Mutations in a nanobody directed at a Methylobacterium DUF3426 domain-containing protein

Target sequence: MAFSLTGPVRADAPLAVEARLHTPPDSHEPQRALVAVSNAGPDAVARLTLACTFLGGDDATLERGTATIGPVAAGETARAEVIYYGWPRARRVACARTGP

Starting nanobody sequence: QVKLEESGGGLVQAGGSLRLSCAASGRTLIILAVGWFRQTPGKERELVAAINYRTGKTHYADSVKGRFTISRDNAKSTVYLQMNSLKPEDTAVYYCAARYLGRKGAYWGPGTQVTVSS

Modelled complex:
Amino acid sequence: MAFSLTGPVRADAPLAVEARLHTPPDSHEPQRALVAVSNAGPDAVARLTLACTFLGGDDATLERGTATIGPVAAGETARAEVIYYGWPRARRVACARTGP
Amino acid sequence: QVKLEESGGGLVQAGGSLRLSCAASGRTLIILAVGWFRQTPGKERELVAAINYRTGKTHYADSVKGRFTISRDNAKSTVYLQMNSLKPEDTAVYYCAARYLGRKGAYWGPGTQVTVSS
Repeated sequence: MAFSLTGPVRADAPLAVEARLHTPPDSHEPQRALVAVSNAGPDAVARLTLACTFLGGDDATLERGTATIGPVAAGETARAEVIYYGWPRARRVACARTGP
Repeated sequence: QVKLEESGGGLVQAGGSLRLSCAASGRTLIILAVGWFRQTPGKERELVAAINYRTGKTHYADSVKGRFTISRDNAKSTVYLQMNSLKPEDTAVYYCAARYLGRKGAYWGPGTQVTVSS
């Protein structure tokens, strides 16, 4: 039995989603999640949806925000910002791909 | 454009109460958050209370918990700060600030003085 290389085998490209919380020194201005999405795979990703959760003390959820990013070409990194409009200031943010 | 205006400040004896109002006028925008801040001379504005319109959650600074209550009346485009059991340490200029969908900064009122005498 021979395995055909024309079958559905494909390289999956991991998309790395990294985020950092930007805190302006002036509390009047909103904090932002600065998101970088890196595509280490061979294929472009046309579009993806991100969700960011802004966390306060004891990791209490303050707010969720979303953004759409793309395209992310093979071997490239694309960037987006998700704005936290509320108060108090978040202590950290966690962002993840939620679609497609 | 949207304008914010605080009212209800003044002089009150320690242990007394005041209710501050923050009224929005002008163009109708989708409000996402309101915060009450206070400032004493030589210090930065500090957050006193906030309400998040997306979640409905409120937040209070530790120094005012149990004494101050933020609330809203959407029909009047107004947010209130009920201040009870006032202390001389609460003396400050009080500002409201709001953030709106599609706007990058906060809108601020001009402030109202609250003075709490011993």

The site on the target, a DUF3426 domain-containing protein, comprises two loop segments, His28 to Pro30 and Tyr84 to Pro88, and strand residues that include Thr61 to Arg64. Numbering is sequential along each chain and follows no antibody scheme. All structures and binding outcomes here are computed, not measured.

At the start, target Trp87 lies against binder Ala33, Phe37, Leu47, Ala50, Ala97, Arg99 and Ala106. Binder Leu32 rests on target Tyr85, while CDR2 makes polar contacts with target Thr61 and Glu63. Each variant is made from the best binder so far, called the parent.

For glycine 35 to glutamate with alanine 106 to arginine, predicted binding is far lower. In the parent, both small residues border target Trp87. The variant has no reliable pose, but long, charged side chains plausibly fit poorly beside that indole ring.

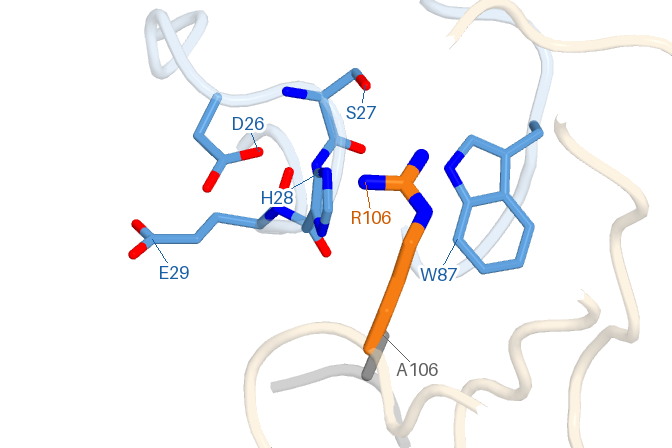
Binder alanine 106 (gray) to arginine (orange), overlaid on the parent's pose, with target Asp26 to Glu29 and Trp87 in blue. Dashes in these pictures mark polar contacts in a single prediction; a bond that most other predictions lack is treated as absent in the text.

The variant with lysine 57 to histidine and arginine 99 to glycine is predicted to bind less avidly than the parent. His57 loses a hydrogen bond to the backbone of target Thr61. Gly99 gives up hydrogen bonds to both target loops and most of the contact with their Pro30, Tyr85 and Trp87. Either loss could contribute.

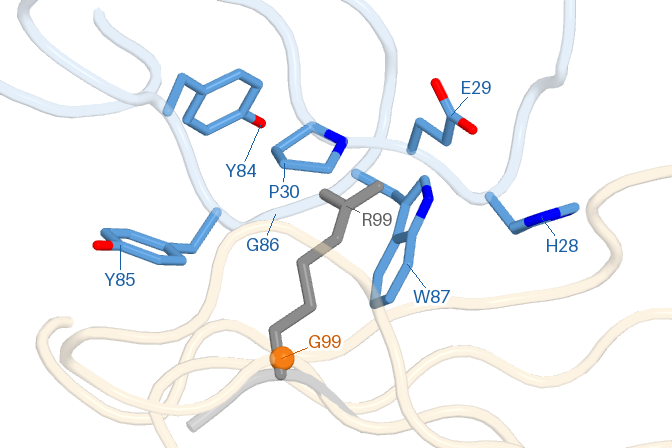
Arginine 99 to glycine, with target His28 to Pro30 and Tyr84 to Trp87.

Modelled affinity after glycine 35 to threonine stands far below that of the parent. The glycine only grazes target Trp87, yet replacing it alone leaves no dependable complex. The position probably lacks room for a branched side chain, even an uncharged one.

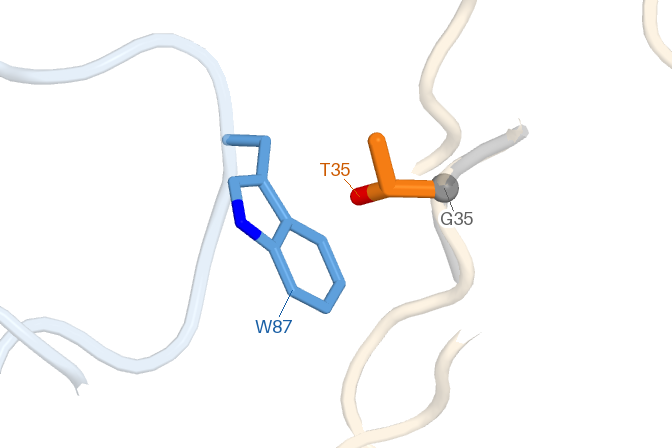
Glycine 35 to threonine, overlaid on the parent's pose beside target Trp87.

Computed affinity following alanine 98 to tyrosine turns out essentially unchanged. Both residues make only marginal contact with target Trp87, suggesting that the side chain points away from it. Binder Arg54 loses its packing against target Glu63 at no evident cost, and the parent is kept.

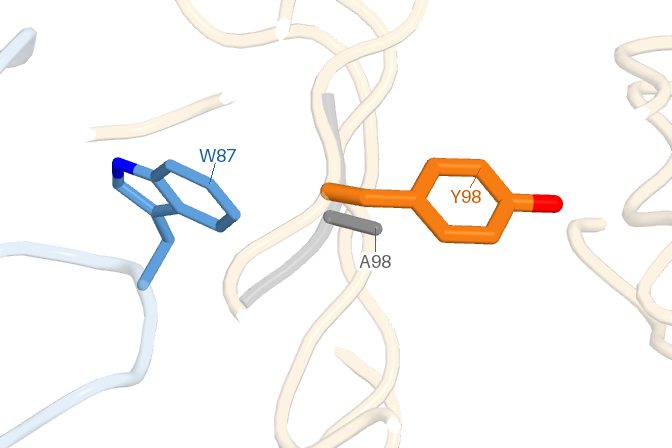
Alanine 98 to tyrosine, with target Trp87.

Changing leucine 32 to glutamate and arginine 99 to methionine pushes predicted binding upward. Met99 forgoes arginine's hydrogen bonds but lies against target Glu29, Pro30, Tyr85, Gly86 and Trp87, and binder Leu101 now reaches target Tyr85. A flexible, nonpolar chain may suit this ring-rich surface better than a charged one. Glu32 keeps the contact with target Tyr85 but sits near the like charge of target Glu63. The two effects are not separated, and both mutations enter the new parent.

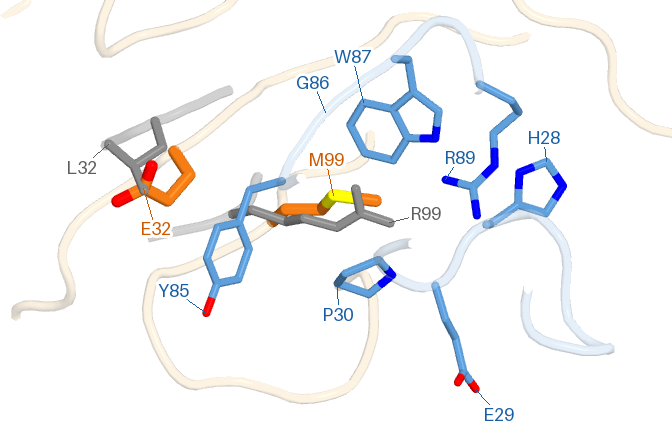
Arginine 99 to methionine and leucine 32 to glutamate, with target His28 to Pro30 and Tyr85 to Trp87.

For valine 34 to alanine, glycine 35 to serine and arginine 54 to isoleucine, expected binding is far lower. No trustworthy pose emerges. Isoleucine cannot reproduce the arginine's salt bridge to target Glu63 or its hydrogen bond to the backbone of target Arg64, and the other two mutations border target Trp87, so the cause is unresolved.

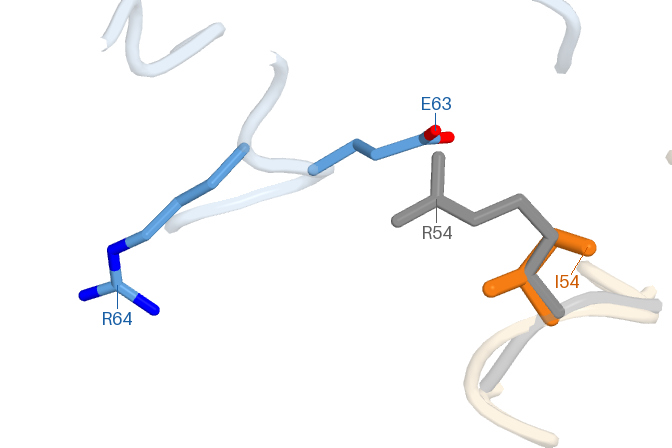
Arginine 54 to isoleucine, overlaid on the parent's pose near target Glu63 and Arg64.

The lysine 104 to proline variant is expected to bind about as well as the parent. The lysine only brushes target Glu29 and Pro30, so there seems little to lose when proline makes no lasting contact. Binder Asn52 gains a hydrogen bond to the backbone of target Trp87, while binder Met99 slips off target Glu29. The proline is not retained.

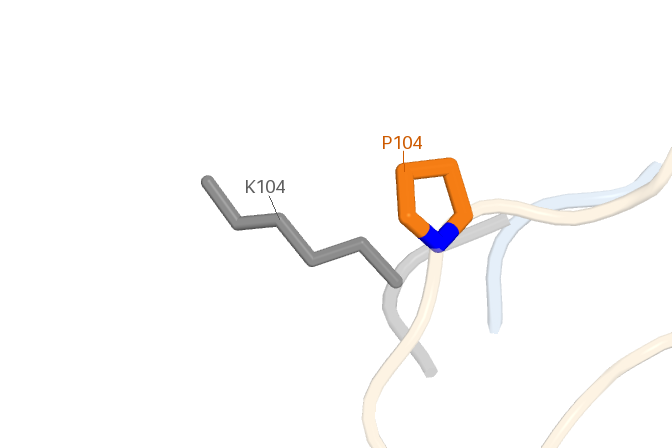
Lysine 104 to proline, with no target residue near enough to draw.

Predicted affinity after alanine 50 to methionine stands below that of the parent. Methionine touches target Gly86 as well as Trp87, but binder Ala33 and Ala106 lose their hold on that tryptophan. The longer chain appears to disturb the fit around the ring.

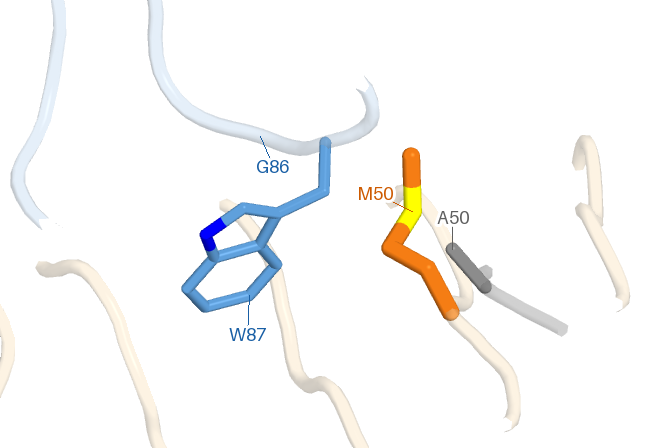
Alanine 50 to methionine, with target Gly86 and Trp87.

Modelled affinity following asparagine 52 to phenylalanine turns out higher. A hydrogen bond to target Glu63 gives way to ring contacts with target Leu62, Glu63, Tyr84 and Gly86, probably burying more nonpolar surface between strand and loop. Binder Lys104 gains a salt bridge to target Glu81. Target Glu29 loses contact with binder Met99 but gains hydrogen bonds to the binder's Trp108 and Ala106 backbone. This variant becomes the parent.

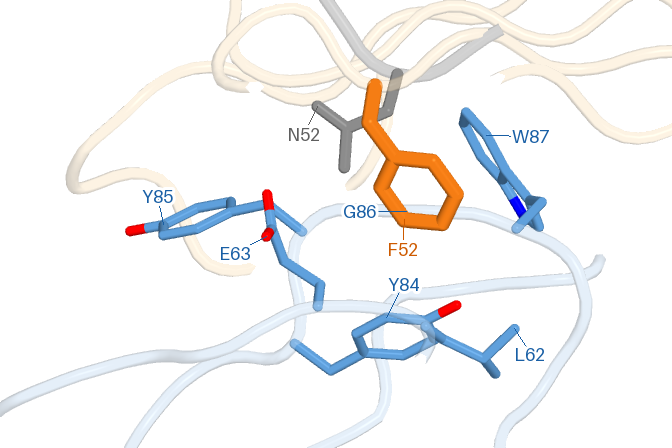
Asparagine 52 to phenylalanine, with target Leu62, Glu63 and Tyr84 to Trp87.

Changing alanine 97 to leucine pushes computed binding downward. Leucine keeps the contact with target Trp87 and reaches target His28, but binder Phe37 and Arg45 lose their contacts with that histidine, and the salt bridge to target Glu81 disappears. The added bulk seems to displace more than it contributes.

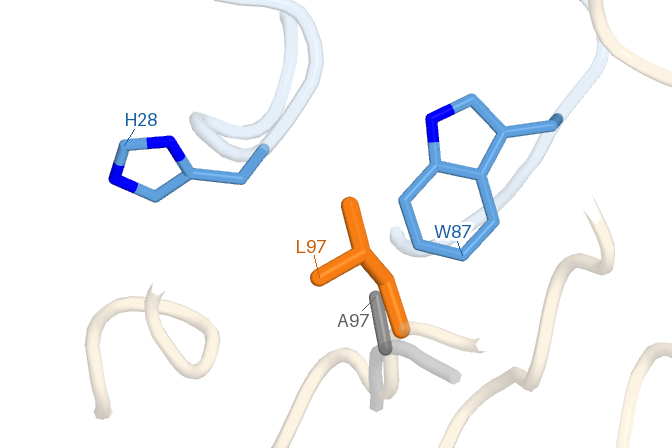
Alanine 97 to leucine, with target His28 and Trp87.

For histidine 59 to methionine with alanine 97 to leucine, predicted binding is far lower. In the parent, these positions meet target Pro88 and Trp87, respectively, whereas the variant cannot be placed reliably. Because Leu97 alone costs less, Met59 appears to add to the damage, perhaps by removing a ring that rests on the proline.

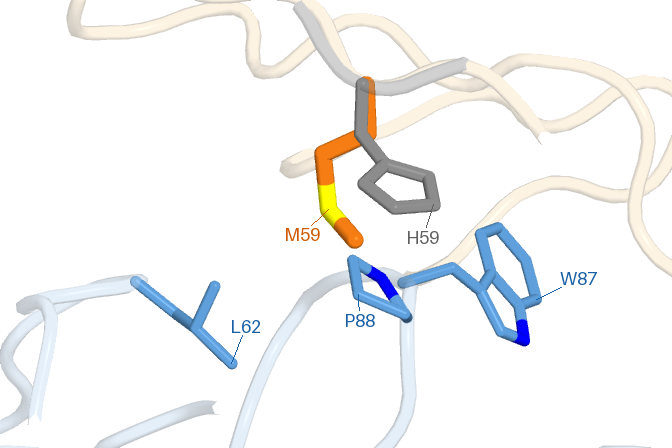
Histidine 59 to methionine, overlaid on the parent's pose near target Leu62, Trp87 and Pro88.

The variant with alanine 33 to valine and alanine 98 to methionine is predicted to bind far less avidly than the parent. Val33 adds target Tyr85 and Gly86 to its Trp87 contact, while Met98 stays peripheral. However, the binder's Arg45, Lys104 and Trp108 lose polar links to target His28, Glu81 and Glu29. The earlier tolerance of tyrosine at 98 points to crowding by valine, without proving it.

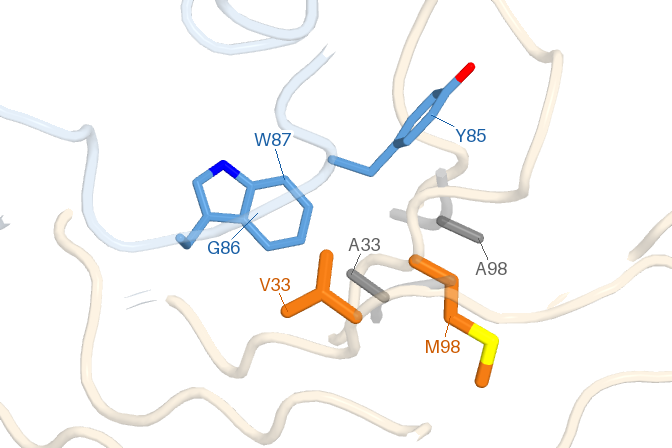
Alanine 33 to valine and alanine 98 to methionine, with target Tyr85, Gly86 and Trp87.

Expected affinity after glycine 105 to valine stands far below that of the parent. The glycine only skims target Glu29 and Pro30, and the variant has no convincing pose, so contacts explain little. Valine, branched next to the backbone, may disfavor the shape that CDR3 adopts here.

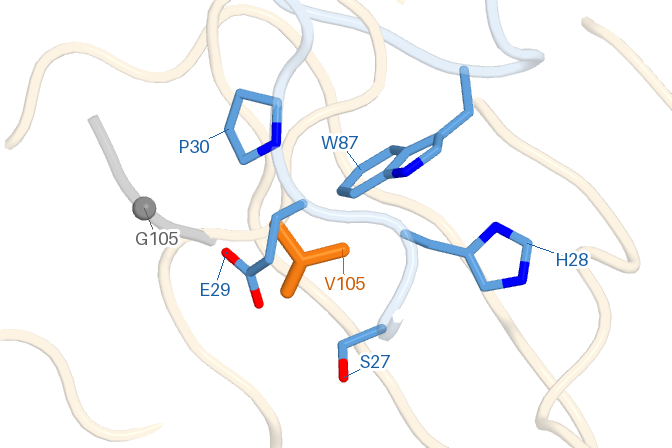
Glycine 105 to valine, overlaid on the parent's pose near target Ser27 to Pro30 and Trp87.

Computed affinity following threonine 28 to asparagine, glutamate 32 to leucine and glycine 105 to asparagine turns out higher. The contacts do not show why: binder position 28 stays off the target, 32 still meets target Tyr85, and 105 remains marginal. Leucine may be the better partner for an aromatic ring, but its effect is not isolated. All three mutations are carried forward.

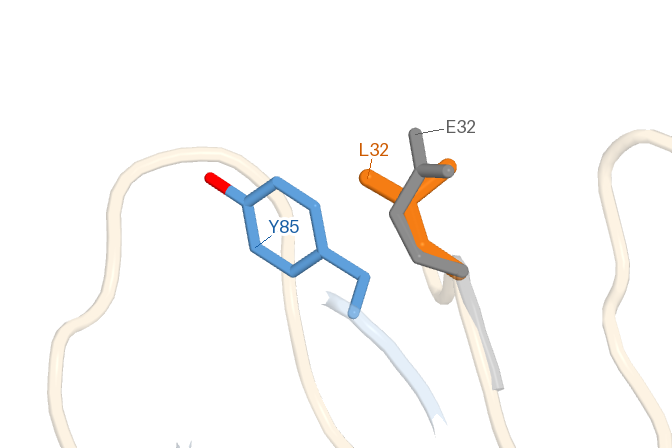
Glutamate 32 to leucine, with target Tyr85.

Changing valine 34 to glycine leaves predicted binding about where it is. Neither residue has more than a glancing contact with target Trp87, consistent with a side chain that faces away from the interface. The parent keeps its valine.

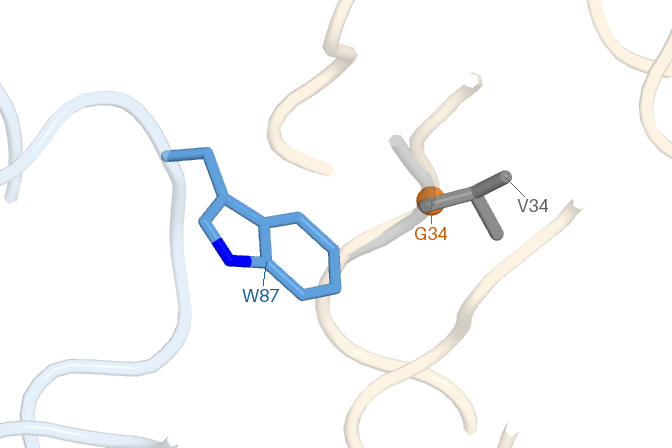
Valine 34 to glycine, with target Trp87.

For glycine 35 to tyrosine, arginine 54 to asparagine and tyrosine 100 to leucine, modelled binding is far lower. No credible complex results. Position 54 loses the charge that pairs with target Glu63, and position 100 has only a faint contact with target Tyr85 to lose. Bulk at 35 could again crowd target Trp87, although the mutations are not separated.

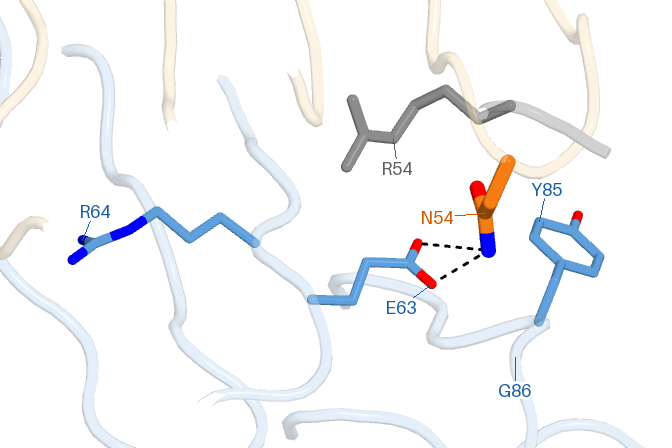
Arginine 54 to asparagine, with target Glu63, Arg64, Tyr85 and Gly86.

The phenylalanine 52 to asparagine variant is expected to bind less avidly than the parent. Asparagine hydrogen-bonds to the target backbone at Leu62 and Trp87 and still touches target Gly86, while binder Thr55 meets target Glu63. These contacts apparently cannot replace the ring's broad coverage, in agreement with the earlier forward mutation.

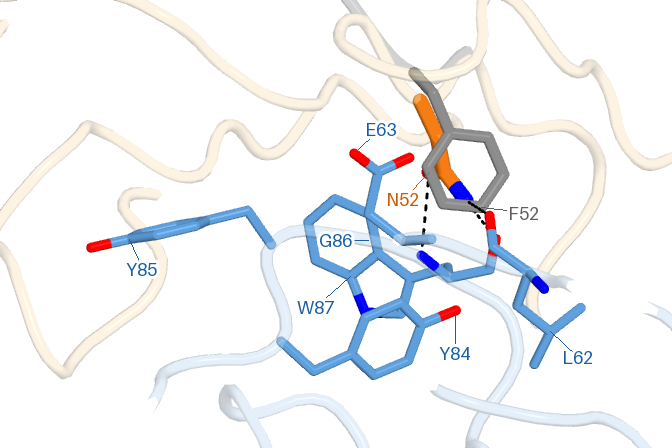
Phenylalanine 52 to asparagine, with target Leu62, Glu63 and Tyr84 to Trp87.

Predicted affinity after phenylalanine 52 to isoleucine and alanine 106 to tryptophan stands far below that of the parent. The variant has no well-defined pose. Isoleucine may fail to span target Leu62 and Tyr84 as the ring does, and tryptophan may overfill the alanine's place between target Glu29 and Trp87.

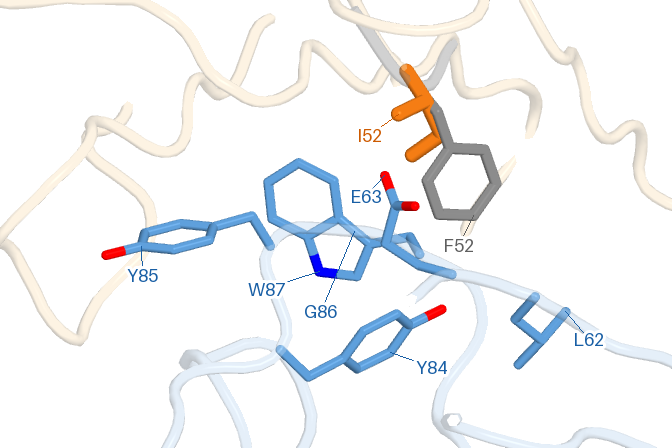
Phenylalanine 52 to isoleucine, overlaid on the parent's pose near target Leu62, Glu63 and Tyr84 to Trp87.

The best design carries Asn28, Phe52, Met99 and Asn105, with position 32 back at its original leucine. Its interface is modelled with confidence, and it is predicted to bind far better than the starting nanobody.

Final sequence: QVKLEESGGGLVQAGGSLRLSCAASGRNLIILAVGWFRQTPGKERELVAAIFYRTGKTHYADSVKGRFTISRDNAKSTVYLQMNSLKPEDTAVYYCAAMYLGRKNAYWGPGTQVTVSS

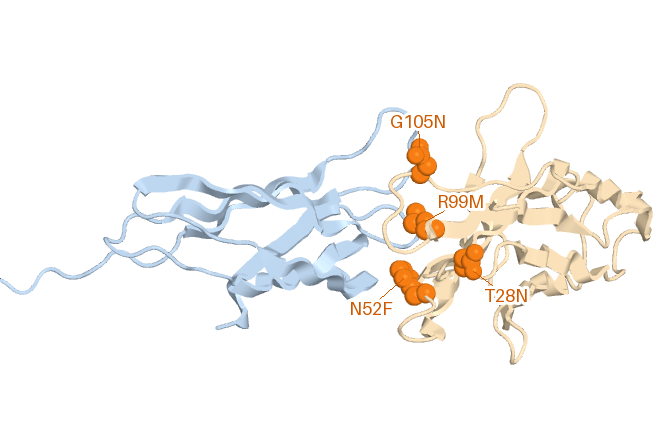
The final complex, with the target pale blue, the binder pale orange and side chains that differ from the start as orange spheres.

The predictions favor a binder that encloses target Trp87 while leaving it room: small residues at binder positions 33, 35, 50, 97 and 106, with Phe37 and Leu47 as hydrophobic walls. Around that pocket, they favor an aromatic ring at 52 spanning target Leu62 and Tyr84. The best design also places flexible, nonpolar Met99 across both target loops, Leu32 and Leu101 on target Tyr85, and His59 on target Pro88, although none is tested alone. Polar contacts complete the rim, with binder Arg54 and Lys104 opposite target Glu63 and Glu81, and hydrogen bonds to target His28, Glu29 and Thr61.

The predictions disfavor valine at binder position 105 and, most consistently, added bulk around target Trp87. Every variant that enlarges one of the five small pocket residues is predicted to bind worse, even when the new side chain itself touches more of the target.